Researcher: The target is the protein TusC homolog from Aliivibrio fischeri.

Target sequence: MNRLGFVFQSAPHSTSKGREGLDAILAASAYSEDIQIFFIGDGVLQLLKNQEPEKILSRDYISGFKMLELYDLEEIFVCQNAMGNRGIKEEYLLIDVDSISNKDINEKLSQCDQIMVF

Starting antibody Fv: VH: EVQLVESGGGLVQPGRSLRLSCTASGFTLEDYEMSWVRQAPGKGLEWVAEIMKFGPIVHTEYAESVKGRFTISRDDSKSIVYLQMNSLRTEDTALYYCTRGGPLTSGKSSDDEYTMQVWGKGTTVTVSS VL: DIQMTQSPSSVSASVGDRVTITCRASQSIYPLLNWYQQKPGKAPKLLIYAADDLQSGVPSRFSGSGSGTDFTLTISSLQPEDFASYFCQQGLTAPFTFGGGTKVEME

Modelled complex:
């Protein structure tokens, strides 16, 4: 089984990496049933509700993260430190995620056959 | 008892380099994001850099005033965080604090270790001719 | 970078007074704002995160409010141990900039 890890570490709207990562996940979902998605650092900002896309580079892809639930991609993780350091509550997020420790992230990433970083 | 102890400060000439160390005890360093914050004499606080590491992935961020000159790194097996400071300027003169992680949101179960920021006492860097 | 403008720079007050400190961000930071207390010769101590959530062990006389760009720290009845400097910090994105600070002094 080929386990794919997708790691988002960039803030939204200052780069196209969030859109590139989302597109890569959706494309990979046709080939792999074992996908894990991680949001670390400023990457957790990709999931915040009520972003105003006209003030930033990318307008439509933020709502695209809601599509992950439609594709039955349930292994979606956020870094507890990134949430805590920013004061982000889980109720601020667009989708349901597992908020997990750095230790758990390290464990899950060590089990991925390929890791792509955005 | 959770502690952070900074060392490596001193008097250096402009243009020289210095490496600060932050020795962590009482917790597992690899589980935490670590940062440096500085305070010039009689002045306010300035965030300097942060680092977190997830297996092969190292995530670092820097204040614009130090980007390209400072490098944050960590050795989790030794429980040490480093700040390599190159091309030092007089405006880098400050007390440098090492800090551990921010608070959890109010909706989390209480875990005093995880919800508490930790600051060291700082190490002084003076950049003067 | 997000600039944090803090006012006043100092305030003279007596024990029992209500003290209000304000902080303004150069752009919306949601409620992602921290408040710190720093006593002379000591490291800063986190008081409030997410604009209005008290850190464990912080007395209830401290409160925070605000969202977007304008934030307030209030000490409802100043105590002798509250004479210190106070800093706001935006928690949205790196660099996690601080306000210039407010020194609360005994009148």
């Amino acid at each position: 089984m080929n386990r794919l890890g997708f790691v988002f570490q960039s803030a939204p709207h200052s780069t196209s990496k969030g859109r590139e990562g989302l597109d890569a996940i959706l494309a990979a979902s046709a080939y792999s049933e074992d996908i894990q998605i991680f949001f670390i650092g400023d990457g957790v900002l990709q999931l915040l509700k009520n972003q105003e896309p006209e003030k930033i580079l990318s307008r439509d892809y933020i709502s695209g993260f809601k599509m992950l639930e439609l594709y039955d991609l349930e292994e979606i993780f956020v870094c507890q430190n990134a949430m805590g350091n920013r004061g982000i509550k889980e109720e601020y997020l667009l989708i349901d995620v597992d908020s997990i420790s750095n230790k758990d992230i390290n464990e899950k990433l060590s089990q991925c056959d390929q890791i792509m970083v955005f | 008892e959770v502690q952070l102890v900074e060392s490596g400060g001193g008097l250096v000439q402009p243009g020289r380099s210095l490496r600060l160390s932050c020795t962590a005890s009482g917790f597992t360093l690899e589980d935490y994001e670590m940062s440096w914050v500085r305070q010039a004499p009689g002045k306010g606080l300035e965030w300097v850099a942060e680092i977190m590491k997830f297996g092969p992935i190292v995530h670092t961020e820097y204040a614009e005033s130090v980007k390209g000159r400072f490098t944050i790194s960590r050795d989790d097996s030794k429980s040490i965080v480093y700040l390599q400071m190159n091309s030092l300027r007089t405006e880098d003169t400050a007390l440098y604090y090492c800090t551990r992680g921010g608070p959890l949101t109010s909706g989390k179960s209480s875990d005093d270790e995880y919800t508490m920021q930790v600051w060291g006492k700082g190490t002084t860097v003076t950049v003067s001719s | 970078d997000i600039q944090m403008t803090q006012s006043p720079s100092s305030v003279s007050a007596s024990v029992g007074d209500r003290v209000t400190i304000t902080c303004r961000a150069s752009q919306s930071i949601y409620p992602l704002l921290n408040w710190y207390q720093q006593k002379p010769g000591k490291a800063p101590k986190l008081l409030i995160y997410a604009a209005d959530d008290l850190q464990s062990g912080v007395p209830s006389r401290f409160s925070g409010s605000g969202s977007g760009t304008d934030f307030t720290l209030t000490i409802s009845s100043l105590q002798p141990e509250d004479f210190a400097s106070y800093f706001c910090q935006q928690g949205l994105t790196a660099p996690f900039t601080f306000g210039g600070g407010t020194k609360v002094e005994m009148e």

Modeller: All structures and changes in binding here come from computation, not measurement.

Researcher: Numbering runs sequentially along each chain, with H: for heavy, L: for light and no prefix for the target. The first design has G to L at position H:55 and Y to N at position L:30. The glycine's backbone hydrogen-bonds to N106, and the tyrosine grazes the loop from L48 to Q51. What happens?

Modeller: Predicted binding is reduced, so the start remains the baseline. H:L55 keeps the backbone bond, but L:N30 has no steady contact, and three heavy-chain hydrogen bonds to N81 and N85 disappear. Those losses may explain the drop, though neither substitution can be singled out.

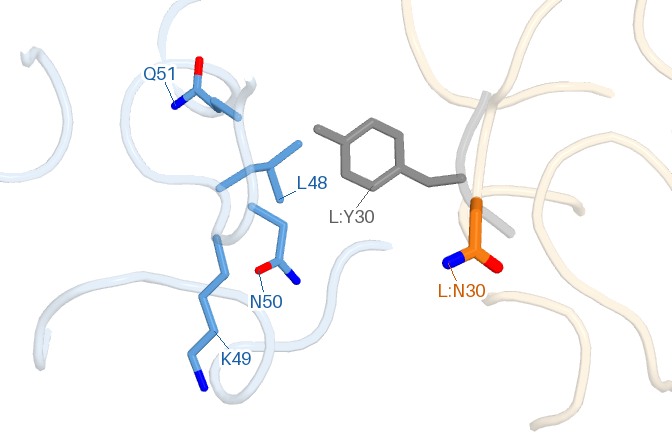
Y to N at position L:30 beside L48 to Q51, with the old side chain gray, the new one orange and target residues blue. Dashes in these pictures mark polar contacts in a single prediction; some don't hold up in repeat predictions, and the text doesn't count them.

Researcher: What about G to S at position H:102 with P to S at position H:103? The glycine's backbone bonds to N85, and the proline brushes G84.

Modeller: This is a far poorer predicted binder. The model cannot place it reliably, so there are no new contacts to interpret. CDR-H3 may depend on the backbone shape that glycine and proline allow.

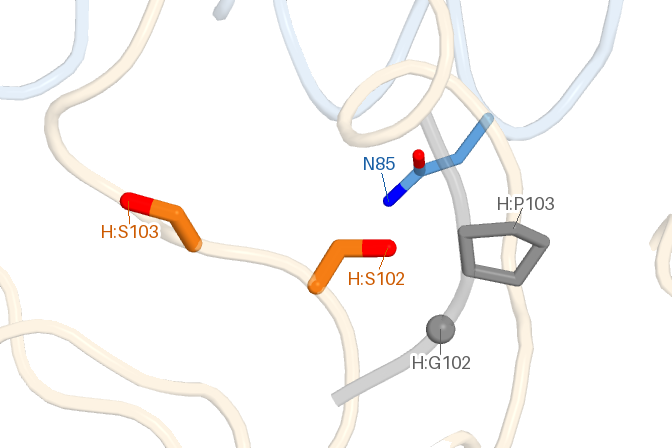
G to S at position H:102 and P to S at position H:103, with N85.

Researcher: And T to D at position H:28, in CDR-H1, where threonine has no lasting target contact?

Modeller: Predicted binding is improved, and this becomes the baseline. The aspartate has no steady partner either, but H:E30 gains a hydrogen bond to N106 and H:L104 settles against N81. The benefit may be indirect.

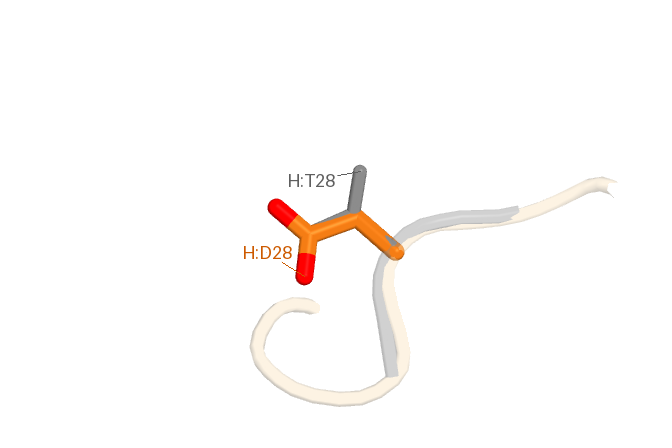
T to D at position H:28, with no target residue close enough to draw.

Researcher: In CDR-H2, H:F54 lies against I40, C79, N102 and I105. What does F to N at position H:54 do?

Modeller: Predicted binding is about the same, and phenylalanine stays. Asparagine still touches I40 and hydrogen-bonds to N102, which also gains contacts from H:E30 and H:M52. These may offset the lost hydrophobic packing.

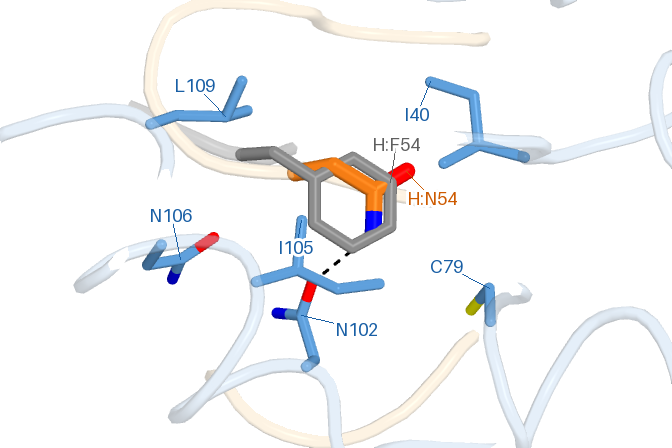
F to N at position H:54, with I40, C79, N102 and I105.

Researcher: How does P to H at position H:103 fare alone? The proline only skims G84 and N85.

Modeller: The design is less likely to bind, by the model. Histidine packs and hydrogen-bonds with Q80 and N81, but the contacts of H:F54 with C79, H:H59 with Q9 and H:L104 with N81 are lost. Proline may hold a loop shape that suits the wider interface.

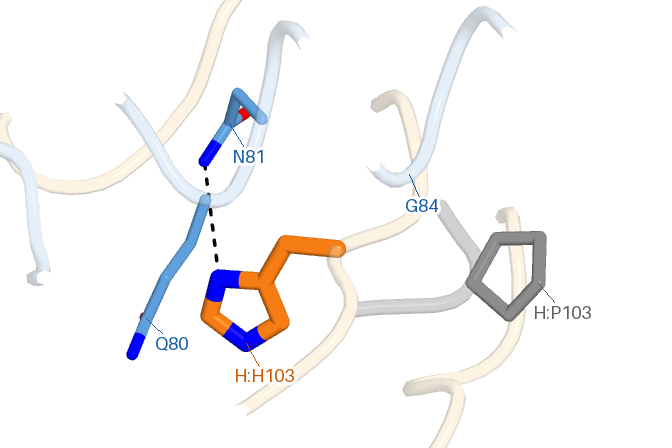
P to H at position H:103, with Q80, N81 and G84.

Researcher: Take D to T at position L:53 with G to A at position L:91. The aspartate forms a salt bridge with K89, and the glycine lightly touches N85 and R86.

Modeller: Together they are expected to enhance affinity, and both enter the baseline. L:T53 hydrogen-bonds to K89, and L:A91 rests against R86. Meanwhile K103 gains a salt bridge from H:D28 and packing from H:E30 and H:D31. Alanine's methyl may fill a small gap, but the credit belongs to the pair.

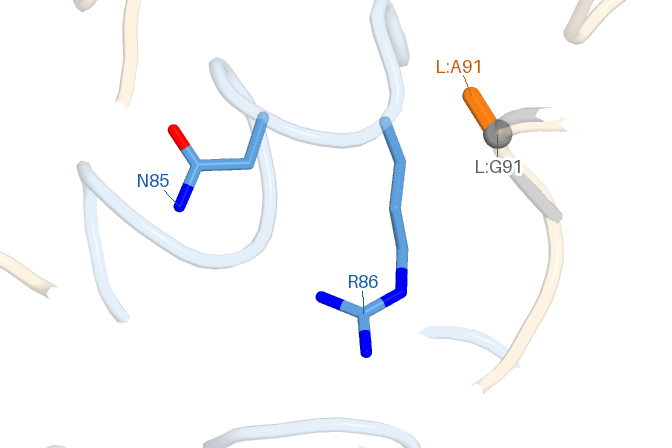
G to A at position L:91, with N85 and R86.

Researcher: What follows from K to D at position H:53, where lysine just reaches N102?

Modeller: It gives a slightly better predicted binder and is carried forward. Aspartate makes no steady contact, but H:P56 now meets L109 and I115, and H:I57 meets L109, while H:G55 loses its bond to N106. CDR-H2 may sit better on this hydrophobic patch.

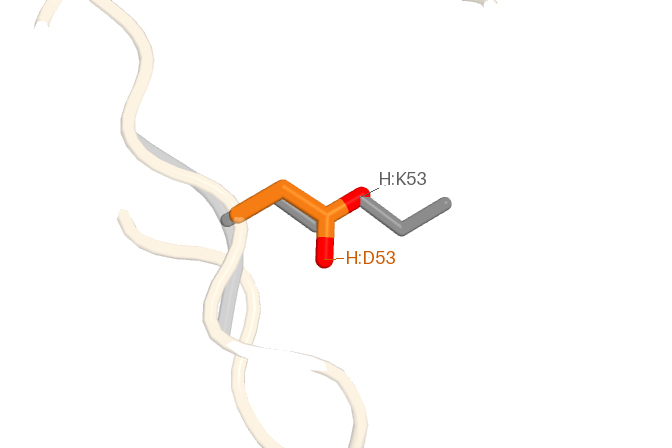
K to D at position H:53, with no target residue near enough to show.

Researcher: H:G55 now only grazes N106. What about G to Y at position H:55?

Modeller: Predicted binding is essentially unchanged, so glycine stays. The backbone bond to N106 returns, but H:P56 and H:I57 leave the hydrophobic patch, plausibly an even trade. Bulk alone seems tolerable here.

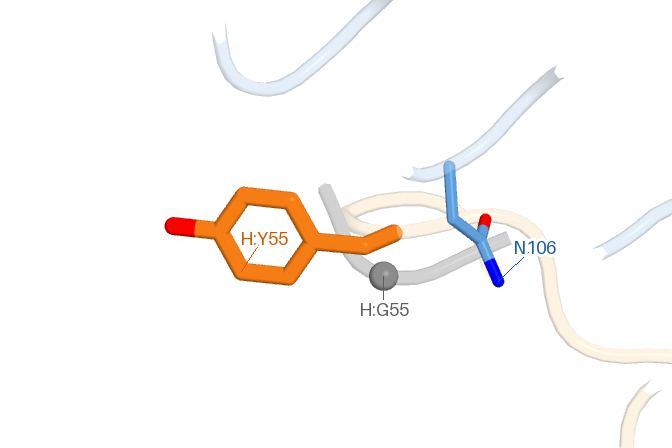
G to Y at position H:55, with N106.

Researcher: And G to E at position H:101, a CDR-H3 glycine in faint contact with N85?

Modeller: The model finds it about as likely to bind, and the baseline holds. Glutamate lies against N85, but backbone bonds from H:D31 and H:E33 to N81 disappear, perhaps cancelling the gain.

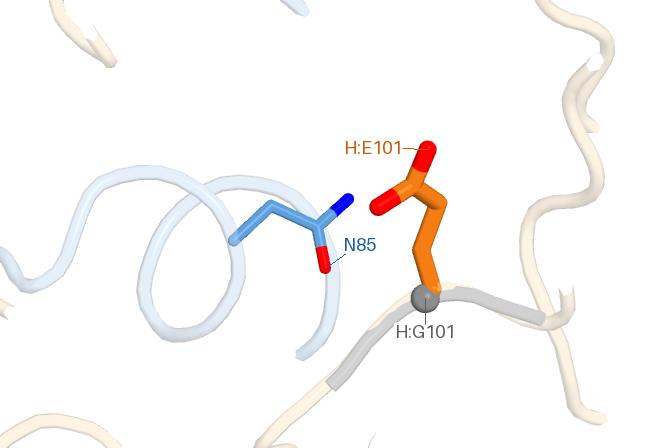
G to E at position H:101, with N85.

Researcher: In CDR-L3, L:T93 hydrogen-bonds to D42. How does T to S at position L:93 compare?

Modeller: Expected affinity hardly moves, and threonine is retained. Serine only brushes D42 and L45, while H:E30 gains a salt bridge to K103. The threonine's bond seems dispensable, or is compensated elsewhere.

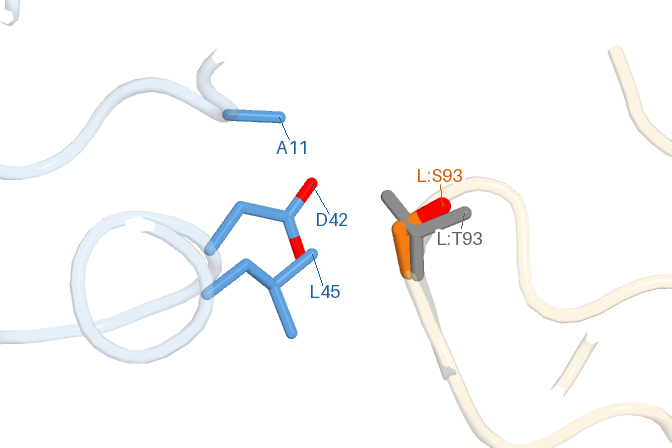
T to S at position L:93, with A11, D42 and L45.

Researcher: What of D to Q at position H:31? The aspartate packs and forms a salt bridge with K103, and its backbone bonds to N81.

Modeller: Predicted binding stays level, leaving the baseline as it is. Glutamine keeps the packing and backbone bond without the salt bridge. With H:D28 also pairing with K103, this charge may be redundant.

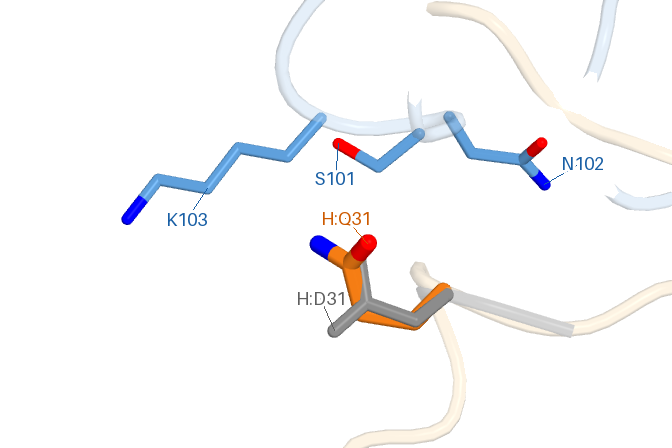
D to Q at position H:31, with S101, N102 and K103.

Researcher: L:L92 sits against L45 and bonds to R86 through its backbone. What does L to Y at position L:92 bring?

Modeller: No clear change in predicted binding, so leucine stays. Tyrosine preserves both contacts and adds packing and a hydrogen bond with the target's H13. That bond may only repay the cost of taking polar groups out of water.

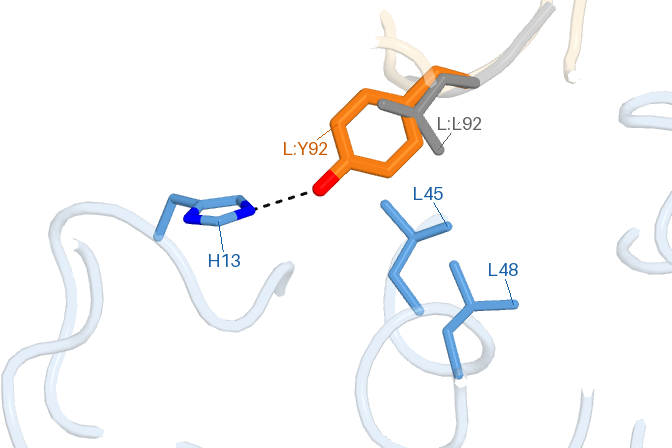
L to Y at position L:92, with the target's H13, L45 and L48.

Researcher: Consider E to Y at position H:33 with T to N at position L:93. The glutamate packs against N81, bonds to it through the backbone and hydrogen-bonds to N85. The threonine bonds to D42.

Modeller: The pair is expected to reduce affinity and is set aside. Tyrosine lies against N81 and A82 and bonds to the G41 backbone, but lacks both of glutamate's bonds. L:N93 merely skims H13, D42 and L45, and H:H59 loses its Q9 bond and G41 packing. The ring may crowd this polar region, though its effect is not isolated.

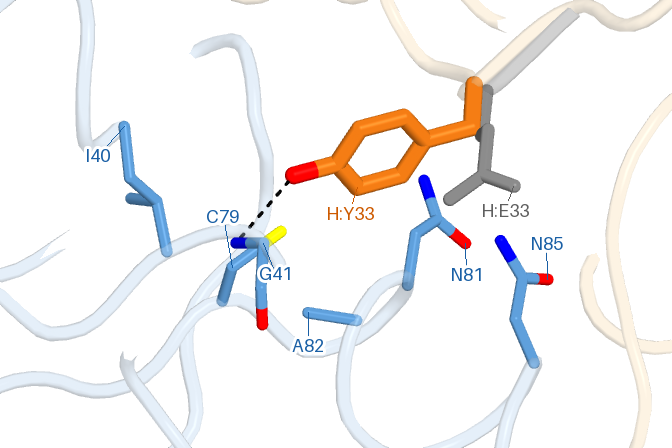
E to Y at position H:33, with G41, N81, A82 and N85.

Researcher: And I to V at position L:29, a CDR-L1 residue without a steady target contact?

Modeller: Predicted binding is effectively unchanged, and isoleucine remains. Valine has no regular partner either, so trimming one carbon probably matters little.

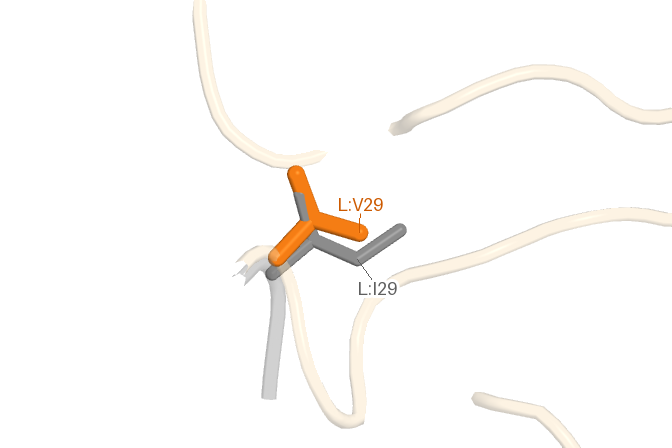
I to V at position L:29, with no target residue within drawing range.

Researcher: What about L to Q at position L:32 with A to D at position L:91? The leucine rests on I88 and the alanine on R86.

Modeller: This design is far less likely to bind, by the model. The antibody sits differently, and neither new residue holds a contact. Aspartate might seem a natural partner for R86, but one or both sites probably need nonpolar packing.

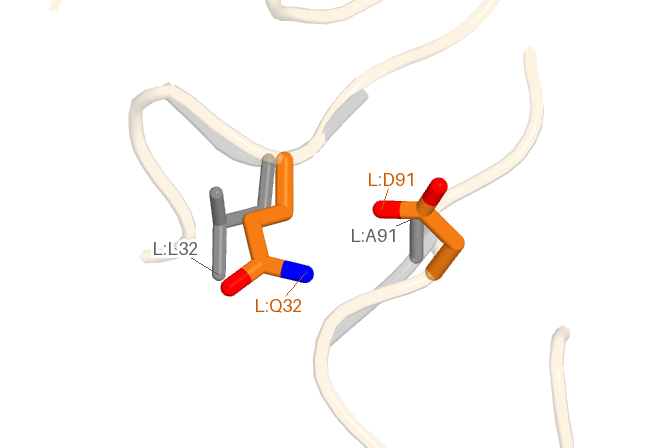
L to Q at position L:32 and A to D at position L:91, with the old binder overlaid on the new pose.

Researcher: H:P56 contacts L109 and I115. How does P to L at position H:56 do?

Modeller: It is a comparable predicted binder, and proline is kept. Leucine holds L109 but loses I115, so partial hydrophobic coverage may suffice.

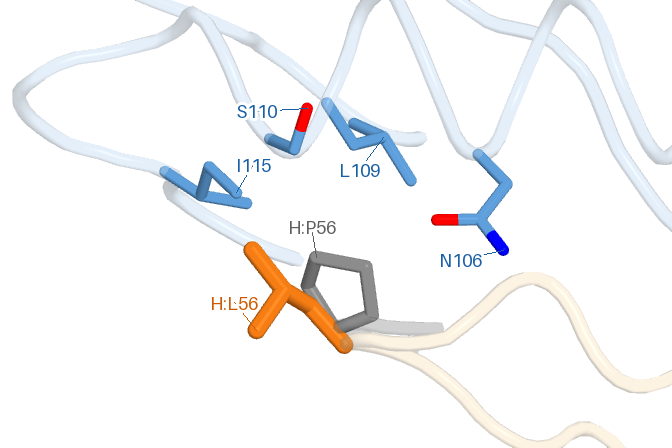
P to L at position H:56, with N106, L109, S110 and I115.

Researcher: What happens with G to L at position H:107, where CDR-H3 grazes Q80?

Modeller: Expected affinity is much the same, so the baseline stands. Leucine leans on Q80, while H:E30 loses its N102 bond and H:I57 leaves L109. Gains and losses may balance.

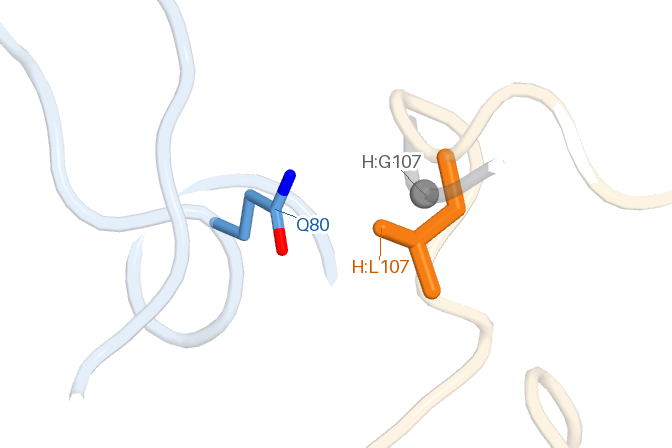
G to L at position H:107, with Q80.

Researcher: And E to T at position H:33 alone, replacing the glutamate that engages N81 and N85?

Modeller: Predicted binding holds steady, and glutamate stays. Threonine reproduces the packing and both hydrogen bonds, suggesting that these matter more than charge.

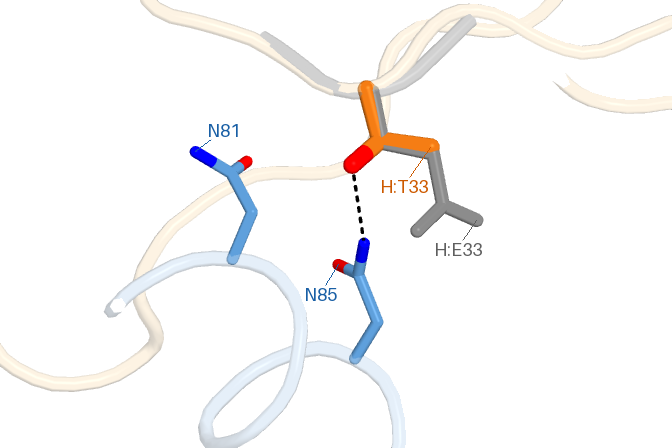
E to T at position H:33, with N81 and N85.

Researcher: Which design is best overall?

Modeller: The one combining T to D at position H:28, K to D at position H:53, D to T at position L:53 and G to A at position L:91. It is a far better predicted binder than the start, with a confidently modelled interface.

Its sequence: VH: EVQLVESGGGLVQPGRSLRLSCTASGFDLEDYEMSWVRQAPGKGLEWVAEIMDFGPIVHTEYAESVKGRFTISRDDSKSIVYLQMNSLRTEDTALYYCTRGGPLTSGKSSDDEYTMQVWGKGTTVTVSS VL: DIQMTQSPSSVSASVGDRVTITCRASQSIYPLLNWYQQKPGKAPKLLIYAADTLQSGVPSRFSGSGSGTDFTLTISSLQPEDFASYFCQQALTAPFTFGGGTKVEME

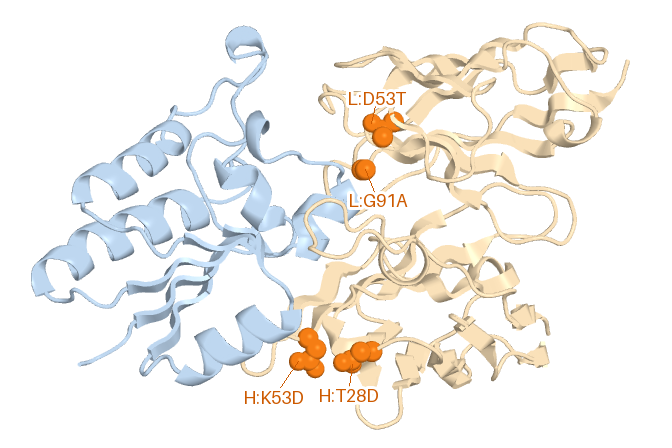
The whole final complex, with the target pale blue, the binder pale orange and side chains that differ from the start as orange spheres.

Researcher: What does this target want from a binder?

Modeller: The predictions favor hydrogen bonds to the helical residues N81 and N85, from the backbones of H:D31 and H:G102 and from a polar residue, glutamate or threonine, at H:33. Nearby they favor nonpolar light-chain packing: L:A91 and L:F96 on R86, L:L32 on I88 and L:L92 on L45, with L:Y30 against L48 and Q51.

Acidic CDR-H1 side chains suit K103, although H:31 can give up its charge. CDR-H2 covers I40, I105, L109 and I115 with H:F54, H:P56 and H:I57, yet tolerates asparagine at H:54 or leucine at H:56. At H:53, aspartate is slightly favored over lysine.

The predictions argue against replacing H:P103, alone or with H:G102. They also disfavor three paired changes whose members cannot be blamed separately: polar residues at L:32 and L:91, tyrosine at H:33 with asparagine at L:93, and leucine at H:55 with asparagine at L:30. A larger side chain that adds a contact often costs others, so judge each substitution across the whole interface.